The target is a DUF6984 domain-containing protein from the Rhizobium/Agrobacterium group, and the sequence used here may be a single domain of it. Its binding site spreads across several strands and neighboring loops, mixing aromatic and aliphatic side chains with polar and charged ones.

Target sequence: MTVIWRELTAAERQIIQRLVRHASHGNIPATWDSEHYRAAEIDAFGSIRLRPRDKADLAAGAAARPVASAYFDDKEKPDPYGPLVDIILFEAAGVLCELQICRSDGGAILREIEADGIFLITCYEQHG

The binder is a 112-residue nanobody, which starts as: EVQLVESGGGLVQAGGSLRLSCVASGITDISLNMAWYRQPPGNERDWVATINAIRTFYADSVKGRFTVSRDNAKNTLYLQMNSLEPEDTATYYCWDAINNIWGQGTLVTVSS

Co-folded model of the target and the binder:
């Protein structure tokens, strides 16, 4: 199957920017700047694979690890006890590689994820 | 007063298996997002596995050998480790990703 690489949507860029800003404490490394990436869709939830514009191949077996995660309440009426959308950003060898999105009950995402509405942002421990 | 307590570590020969447990003490349940990390001797702590409400994610070095799971009724997070290699020797920590709470760790030693 041919992978189709496209520009990030505004929503995708804003989500990633907010996650990396938190994970870097406001000092975003150049290798995490969302302007440097294209996206390939992975699933029906909106998960995307990320690739730098420079088309540098990641080394085979480069280990992916989480950078940051968050939740989003996709329900029209907020319900803190119902299912939420989870969002996890991954990197490998210092380069962003995947944004994973899933609703916690496995159901379809009910509305577009808004970067200003993500919450409980968790920053995973990073290596220098 | 909330603490995460790991157990199940020990000495095992290469090719063997261990199951680690992580129990939340106090009145707080384990959170929706939990993870396992490990710190090999003399090295930095490194991510092993994450479990959220539906999905699990694994570091490439453990994928296919380790399985993270939880039992909400027992308030316990598990890490099943199979086909252990000497490179898996480390102190293993559970982490409550939502509340940013770390356990104290349990040592796993894999001998060749």
């Amino acid at each position: 199957m041919t992978v189709i690489w496209r520009e990030l949507t505004a929503a995708e860029r804003q989500i990633i920017q907010r996650l990396v800003r938190h994970a870097s404490h406001g000092n975003i490394p150049a290798t995490w700047d969302s302007e440097h990436y294209r996206a390939a869709e992975i699933d029906a939830f909106g998960s995307i694979r990320l690739r730098p514009r420079d088309k540098a191949d990641l080394a085979a077996g480069a280990a992916a690890r989480p950078v940051a995660s968050a939740y989003f309440d996709d329900k029209e009426k907020p319900d803190p006890y119902g299912p939420l959308v989870d969002i996890i950003l991954f990197e490998a060898a210092g380069v962003l590689c995947e944004l994973q999105i899933c609703r916690s009950d496995g159901g379809a995402i009910l509305r577009e994820i808004e970067a200003d509405g993500i919450f409980l942002i968790t920053c995973y421990e990073q290596h220098g | 007063e909330v603490q995460l307590v790991e157990s199940g570590g020990g000495l095992v020969q290469a090719g063997g298996s261990l199951r680690l447990s992580c129990v939340a003490s106090g009145i707080t349940d384990i959170s929706l997002n939990m993870a396992w990390y490990r710190q090999p001797p003399g090295n930095e702590r490194d991510w092993v596995a994450t479990i959220n409400a539906i999905r699990t994610f694994y570091a490439d070095s453990v994928k296919g050998r380790f399985t993270v799971s939880r039992d909400n009724a027992k308030n316990t997070l598990y890490l099943q480790m199979n086909s252990l290699e000497p490179e898996d020797t480390a102190t293993y920590y559970c982490w409550d990703a939502i509340n940013n709470i770390w356990g104290q760790g349990t040592l796993v030693t894999v001998s060749s």

Both chains are numbered sequentially, without an antibody numbering scheme. At the start, the nanobody's CDR1 meets target Tyr71, CDR2 covers the strand surface around Asp86, Ile88 and Cys102, and CDR3 lies against Leu120, Thr122 and Tyr124. The framework forms salt bridges with target Arg65 and Glu125.

Each step changes the template, meaning the best binder design so far, and is compared with it. All structures and outcomes come from computation, not from laboratory measurement.

What happens with R55W, in CDR2?

The design ranks far lower. Binder Arg55 forms a salt bridge with target Asp86, hydrogen bonds to Gln100 and rests against Cys102. With tryptophan, no reliable pose emerges, possibly because a bulky, neutral ring replaces a flexible partner for the acid.

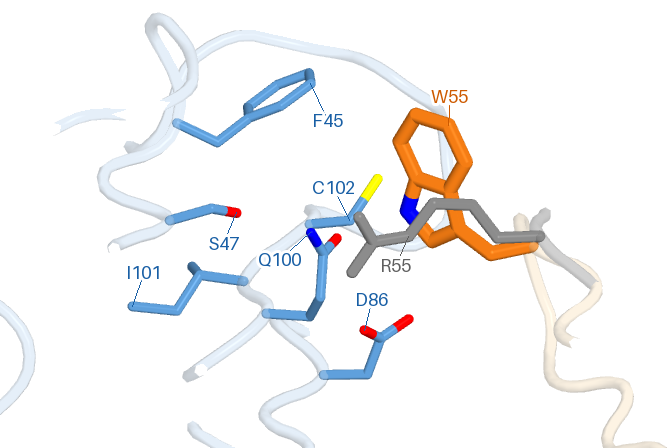
R55W overlaid on the earlier pose near target Asp86 and Gln100, with the old side chain gray, the new one orange and target residues blue. In every panel, a dashed line is a polar contact in that particular model; the discussion ignores those that don't recur across predictions.

How does I98D fare in CDR3?

It is computed to be strongly unfavorable. Binder Ile98 lies against target Leu120, while the aspartate variant cannot be placed with confidence. A carboxylate is probably a poor neighbor for that hydrophobic side chain.

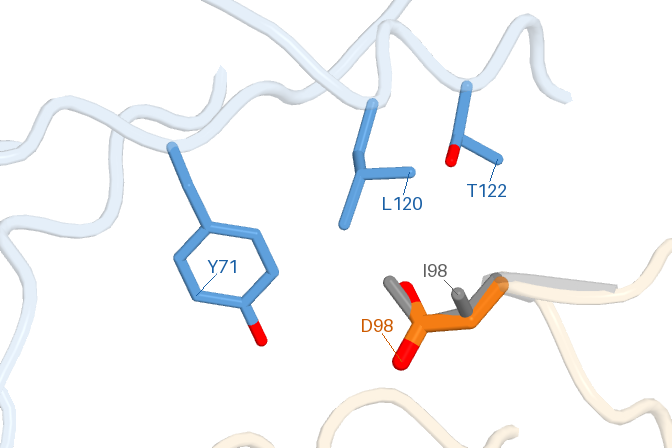
I98D overlaid on the earlier pose, beside target Leu120 and Thr122.

What does A59K do in CDR2?

This change ranks far worse. Binder Ala59 has no persistent contact with the target, yet lysine leaves the docking uncertain. The contacts do not explain why.

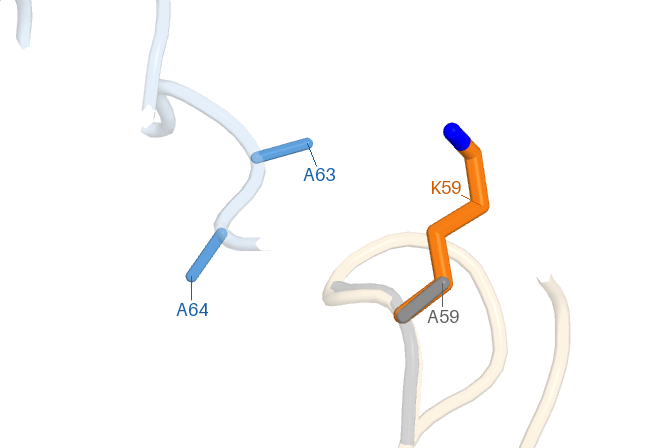
A59K overlaid on the earlier pose, with target Ala63 and Ala64.

And W95K, in CDR3?

It ranks far below the template. Binder Trp95 sits against target Thr122 and Tyr124, and the lysine variant has no dependable pose. A thin, charged chain likely cannot replace the broad ring.

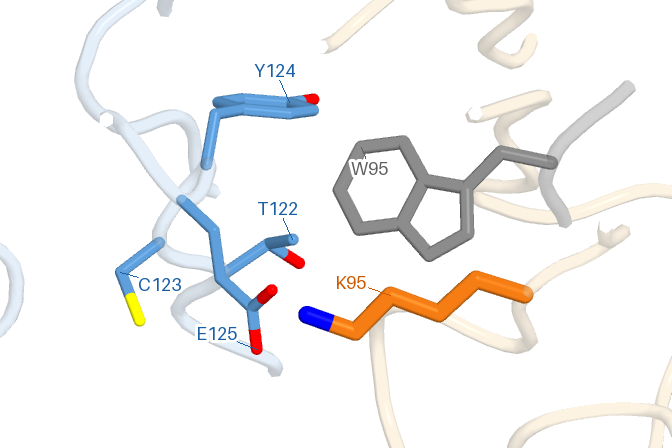
W95K with target Thr122, Tyr124 and Glu125.

What follows from A53P in CDR2?

The variant ranks much lower. Binder Ala53 makes no lasting target contact, but with proline the complex becomes uncertain. Proline restricts the backbone and removes its amide hydrogen, which may distort the loop.

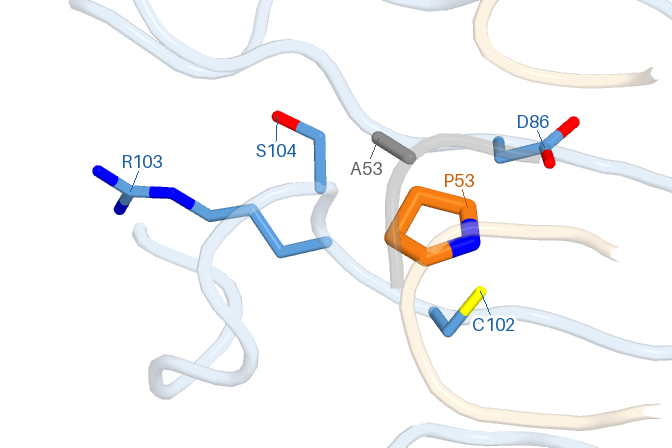
A53P near target Asp86, Cys102 and Ser104.

How does I98N compare with the template?

It ranks far worse. The isoleucine that meets target Leu120 is gone, and no clear pose remains. Since neutral asparagine fares poorly as aspartate does, the problem seems to be lost hydrophobic contact more than charge alone.

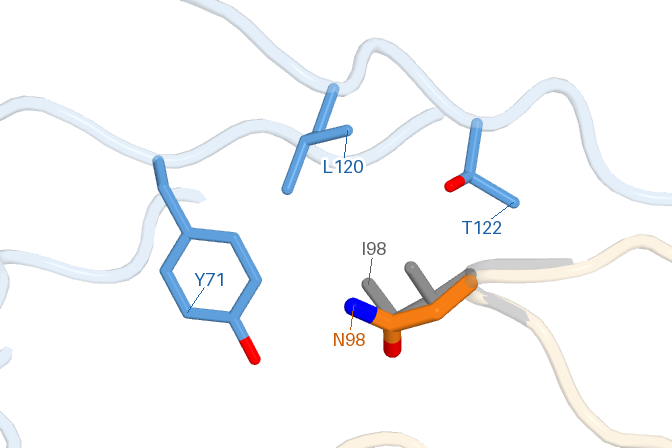
I98N overlaid on the earlier pose, near target Leu120 and Thr122.

What about R55L?

This step ranks lower, so the starting design remains the template. Leucine cannot reproduce arginine's salt bridge to target Asp86 or its hydrogen bond to Gln100, which may be why the variant's placement is uncertain.

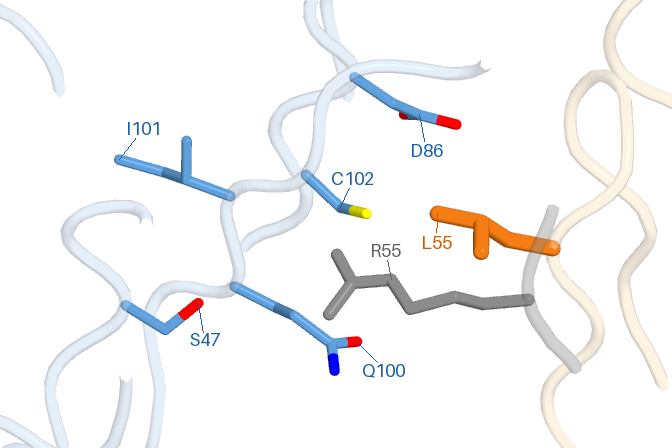
R55L with target Asp86, Gln100 and Cys102.

What do A53Q and I54R do together in CDR2?

The pair ranks far higher, and both changes enter the template. Binder Gln53 reaches target Ser104, where alanine had no steady partner. Binder Arg54 keeps isoleucine's contact with target Ser104 and extends to Asp105 and Gly106. Long polar side chains plausibly suit this polar loop, though neither change can be credited alone. Elsewhere, binder Asn33 gains a hydrogen bond to target Ser69, and binder Arg55 loses its salt bridge with target Asp86.

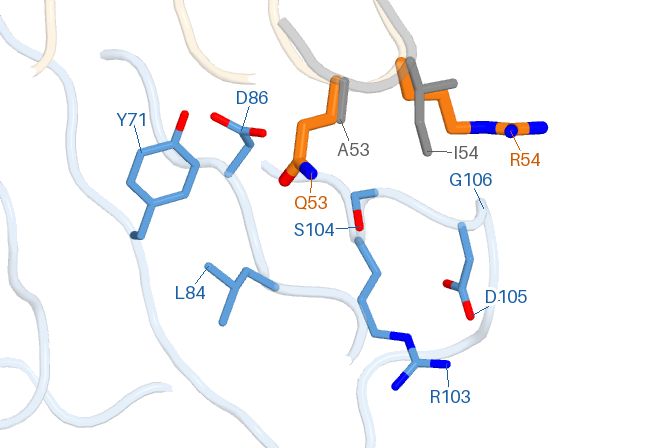
A53Q and I54R with target Tyr71, Ser104, Asp105 and Gly106.

What is the effect of F57Y, also in CDR2?

It is computed to be favorable and is carried forward. Binder Tyr57 keeps the ring's contacts with target Ile88, Phe90 and Gln100 and adds a hydrogen bond to Asp86. Tyrosine appears well matched to a hydrophobic patch with an acid at its edge. Binder Trp47 also gains contact with target Phe90, while binder Arg55 gives up its hydrogen bond to target Gln100.

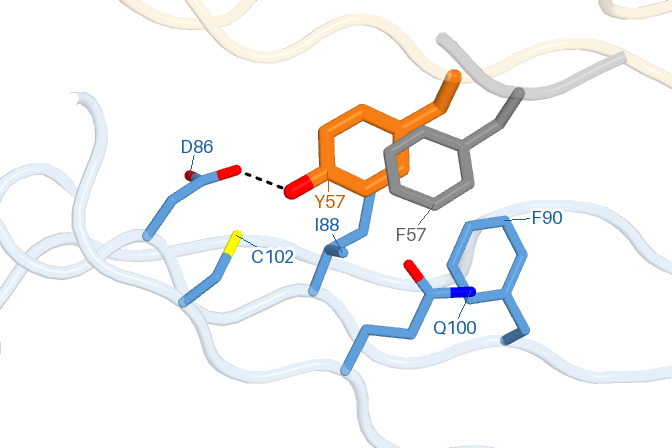
F57Y among target Asp86, Ile88, Phe90 and Gln100.

Where does Q53K rank?

It ranks far lower. In this template, binder Gln53 nestles against target Tyr71, Leu84 and Ser104. It hydrogen bonds to Ser104, to the backbone of Gly82 and Leu84, and through its own backbone to Tyr71. Lysine only grazes the area, probably because it cannot both donate and accept hydrogen bonds as an amide does.

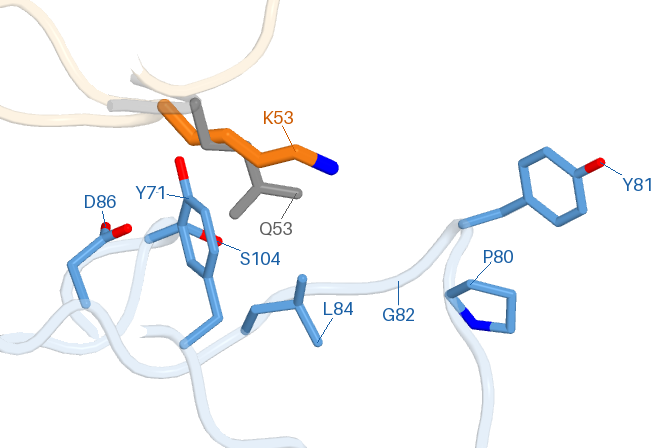
Q53K near target Tyr71, Gly82, Leu84 and Ser104.

What does N33H do in CDR1?

The change is computed to be highly unfavorable. Binder Asn33 hydrogen bonds to target Ser69, Tyr71 and Thr122, whereas histidine touches Ile88 and bonds to Tyr124. Binder Gln53 also loses hydrogen bonds, suggesting that the larger ring unsettles the polar network around target Tyr71.

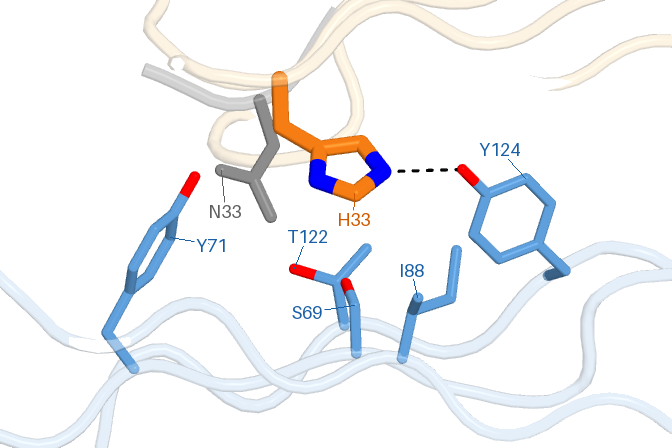
N33H with target Ser69, Tyr71, Ile88 and Tyr124.

How does N52T turn out in CDR2?

It ranks worse. Like binder Asn52, threonine touches target Tyr71 and hydrogen bonds to Asp86, so the direct contacts do not explain the drop. The cost may lie nearby, where binder Leu32, Gln53 and Arg54 lose contact with target Tyr71, Ser104 and Asp105, respectively.

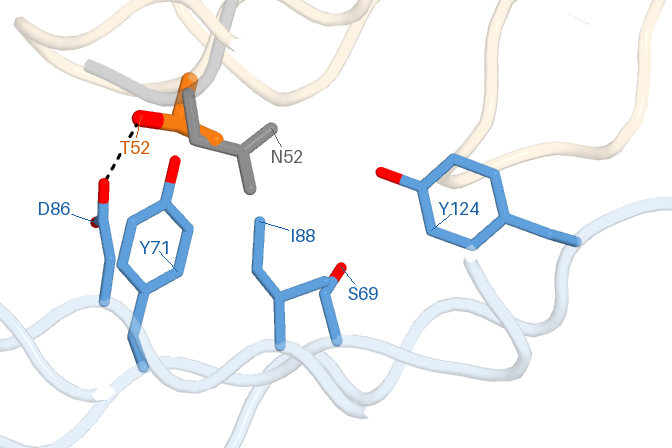
N52T beside target Tyr71 and Asp86.

What comes of W95L?

The design ranks much worse. Binder Trp95 leans on target Tyr124, but leucine finds no steady partner, and the hydrogen bond from binder Thr50 to that tyrosine disappears. Taken with W95K, this suggests that the position needs a large ring and that hydrophobicity alone is insufficient.

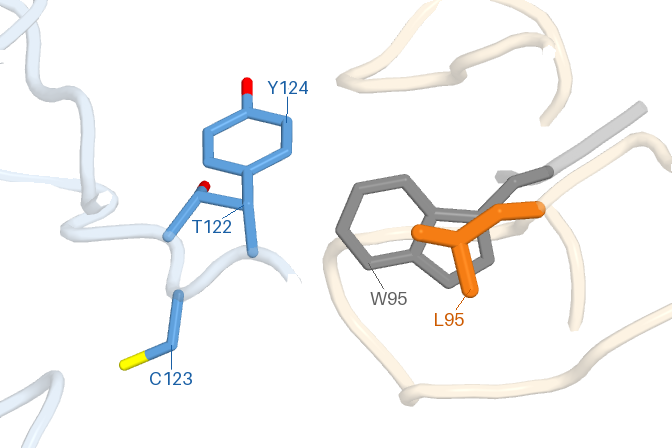
W95L near target Thr122, Cys123 and Tyr124.

And N52E?

It ranks far lower. Binder Asn52 hydrogen bonds to target Asp86, while the glutamate variant yields no trustworthy pose. A longer, negative side chain probably crowds and repels that acid.

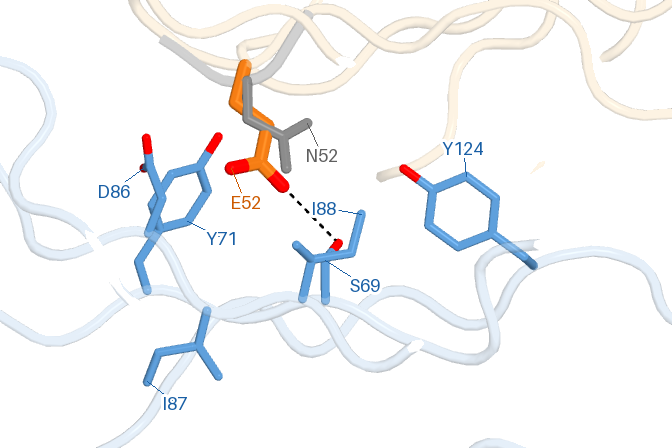
N52E with target Tyr71, Asp86 and Ile88.

What happens when L32V in CDR1 accompanies R54L in CDR2?

Together they rank far worse. In the template, binder Leu32 touches target Tyr71 and binder Arg54 touches target Asp105, but the variant's docking is unresolved. Valine may be too short, or leucine ill suited to an acidic neighbor, and this step cannot separate the two.

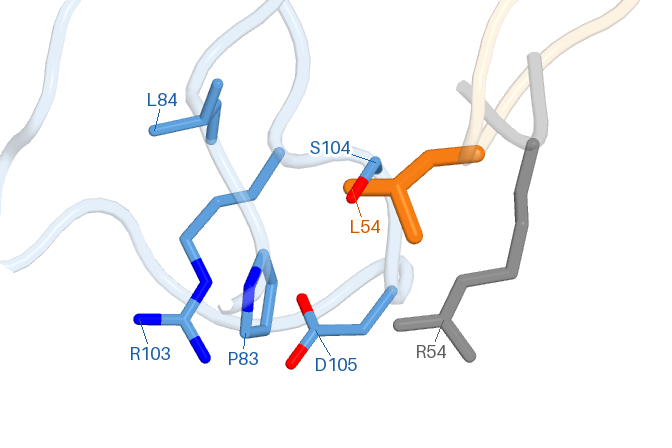
R54L overlaid on the earlier pose, near target Ser104 and Asp105.

How does R55L fare on the present template?

It ranks higher and is kept. Binder Arg55 now merely rests on target Cys102 and Ser104, and leucine preserves those contacts while adding one with Asp86. The same change ranks lower in the starting design, where arginine has a salt bridge and a hydrogen bond to lose. With those already gone, a compact nonpolar side chain seems the better fit, showing how a change can depend on its neighbors.

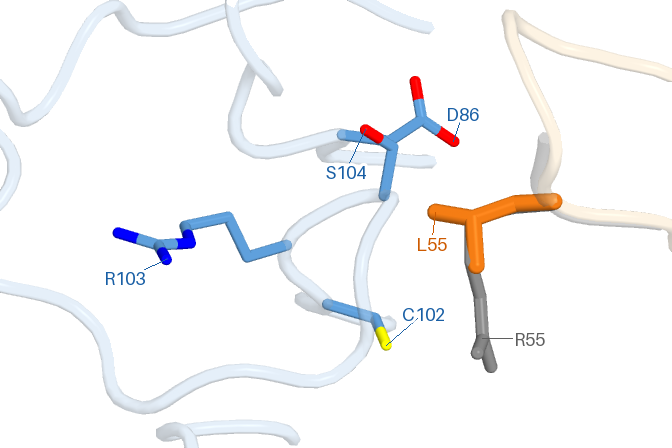
R55L with target Asp86, Cys102 and Ser104.

What does the reversal Y57F do?

It is computed to be strongly unfavorable. Phenylalanine still meets target Ile88, Phe90 and Gln100, but the hydrogen bond to Asp86 vanishes, and binder Trp47 parts from target Phe90 and Tyr124. Together with F57Y, this points to the value of the hydroxyl.

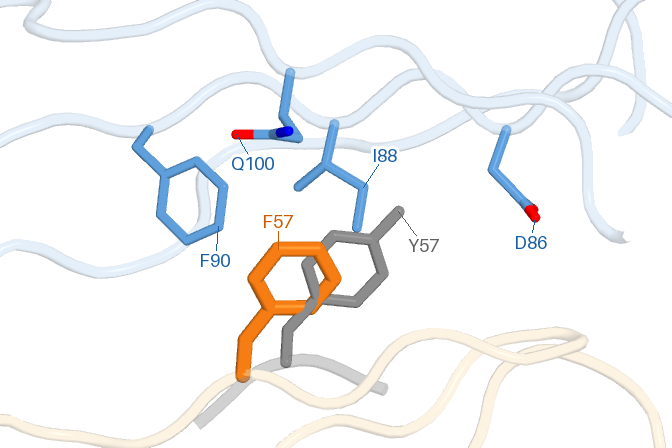
Y57F among target Asp86, Ile88, Phe90 and Gln100.

Where does N52D leave the design?

It ranks below the template. Binder Asp52 hydrogen bonds to target Tyr71 but loses asparagine's bond to Asp86 and brings a negative charge close to it. Since the two side chains are similar in shape, repulsion is a likely cause.

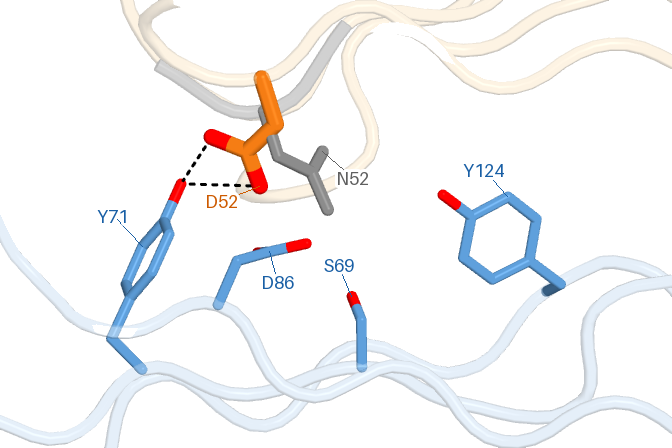
N52D beside target Ser69, Tyr71 and Asp86.

What is the result of L55F?

The variant ranks far lower. Binder Leu55 touches target Asp86, Cys102 and Ser104, while phenylalanine retains only Cys102. As with tryptophan earlier, a rigid aromatic ring seems to fit this spot poorly.

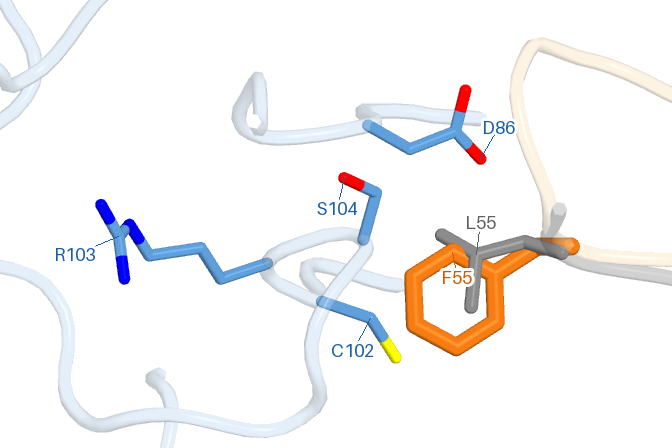
L55F near target Asp86, Cys102 and Ser104.

Which design ranks highest overall?

It is the template carrying A53Q, I54R, R55L and F57Y, which ranks far above the start and has a confidently predicted interface.

Its sequence is: EVQLVESGGGLVQAGGSLRLSCVASGITDISLNMAWYRQPPGNERDWVATINQRLTYYADSVKGRFTVSRDNAKNTLYLQMNSLEPEDTATYYCWDAINNIWGQGTLVTVSS

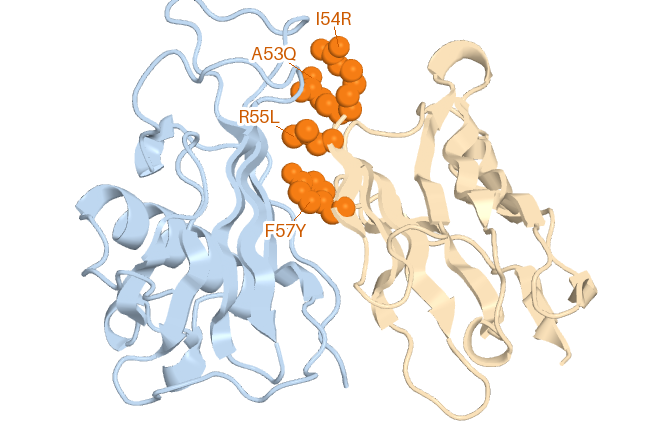
The final complex, with the target pale blue, the binder pale orange and side chains that differ from the start as orange spheres.

What does this target want from a binder?

The predictions favor a CDR2 built around target Asp86, with neutral hydrogen bond donors at binder Asn52 and Tyr57, whose ring also covers target Ile88 and Phe90. They favor binder Gln53 and Arg54 as a pair, although only the glutamine holds steady contacts in the final complex, with target Tyr71, Leu84 and Ser104. In that setting, leucine is preferred at binder position 55.

Beyond CDR2, the predictions favor keeping the small amide of binder Asn33 at target Tyr71, the large ring of binder Trp95 on target Tyr124, and hydrophobic binder Ile98 against target Leu120. Framework Arg45 and Asp46 form modelled salt bridges with target Glu125 and Arg65, though no step tests them.

On the binder, the predictions argue against acids or threonine at 52, proline or lysine at 53, aromatic rings at 55, loss of the hydroxyl at 57, lysine at 59, histidine at 33, smaller nonaromatic side chains at 95 and polar ones at 98.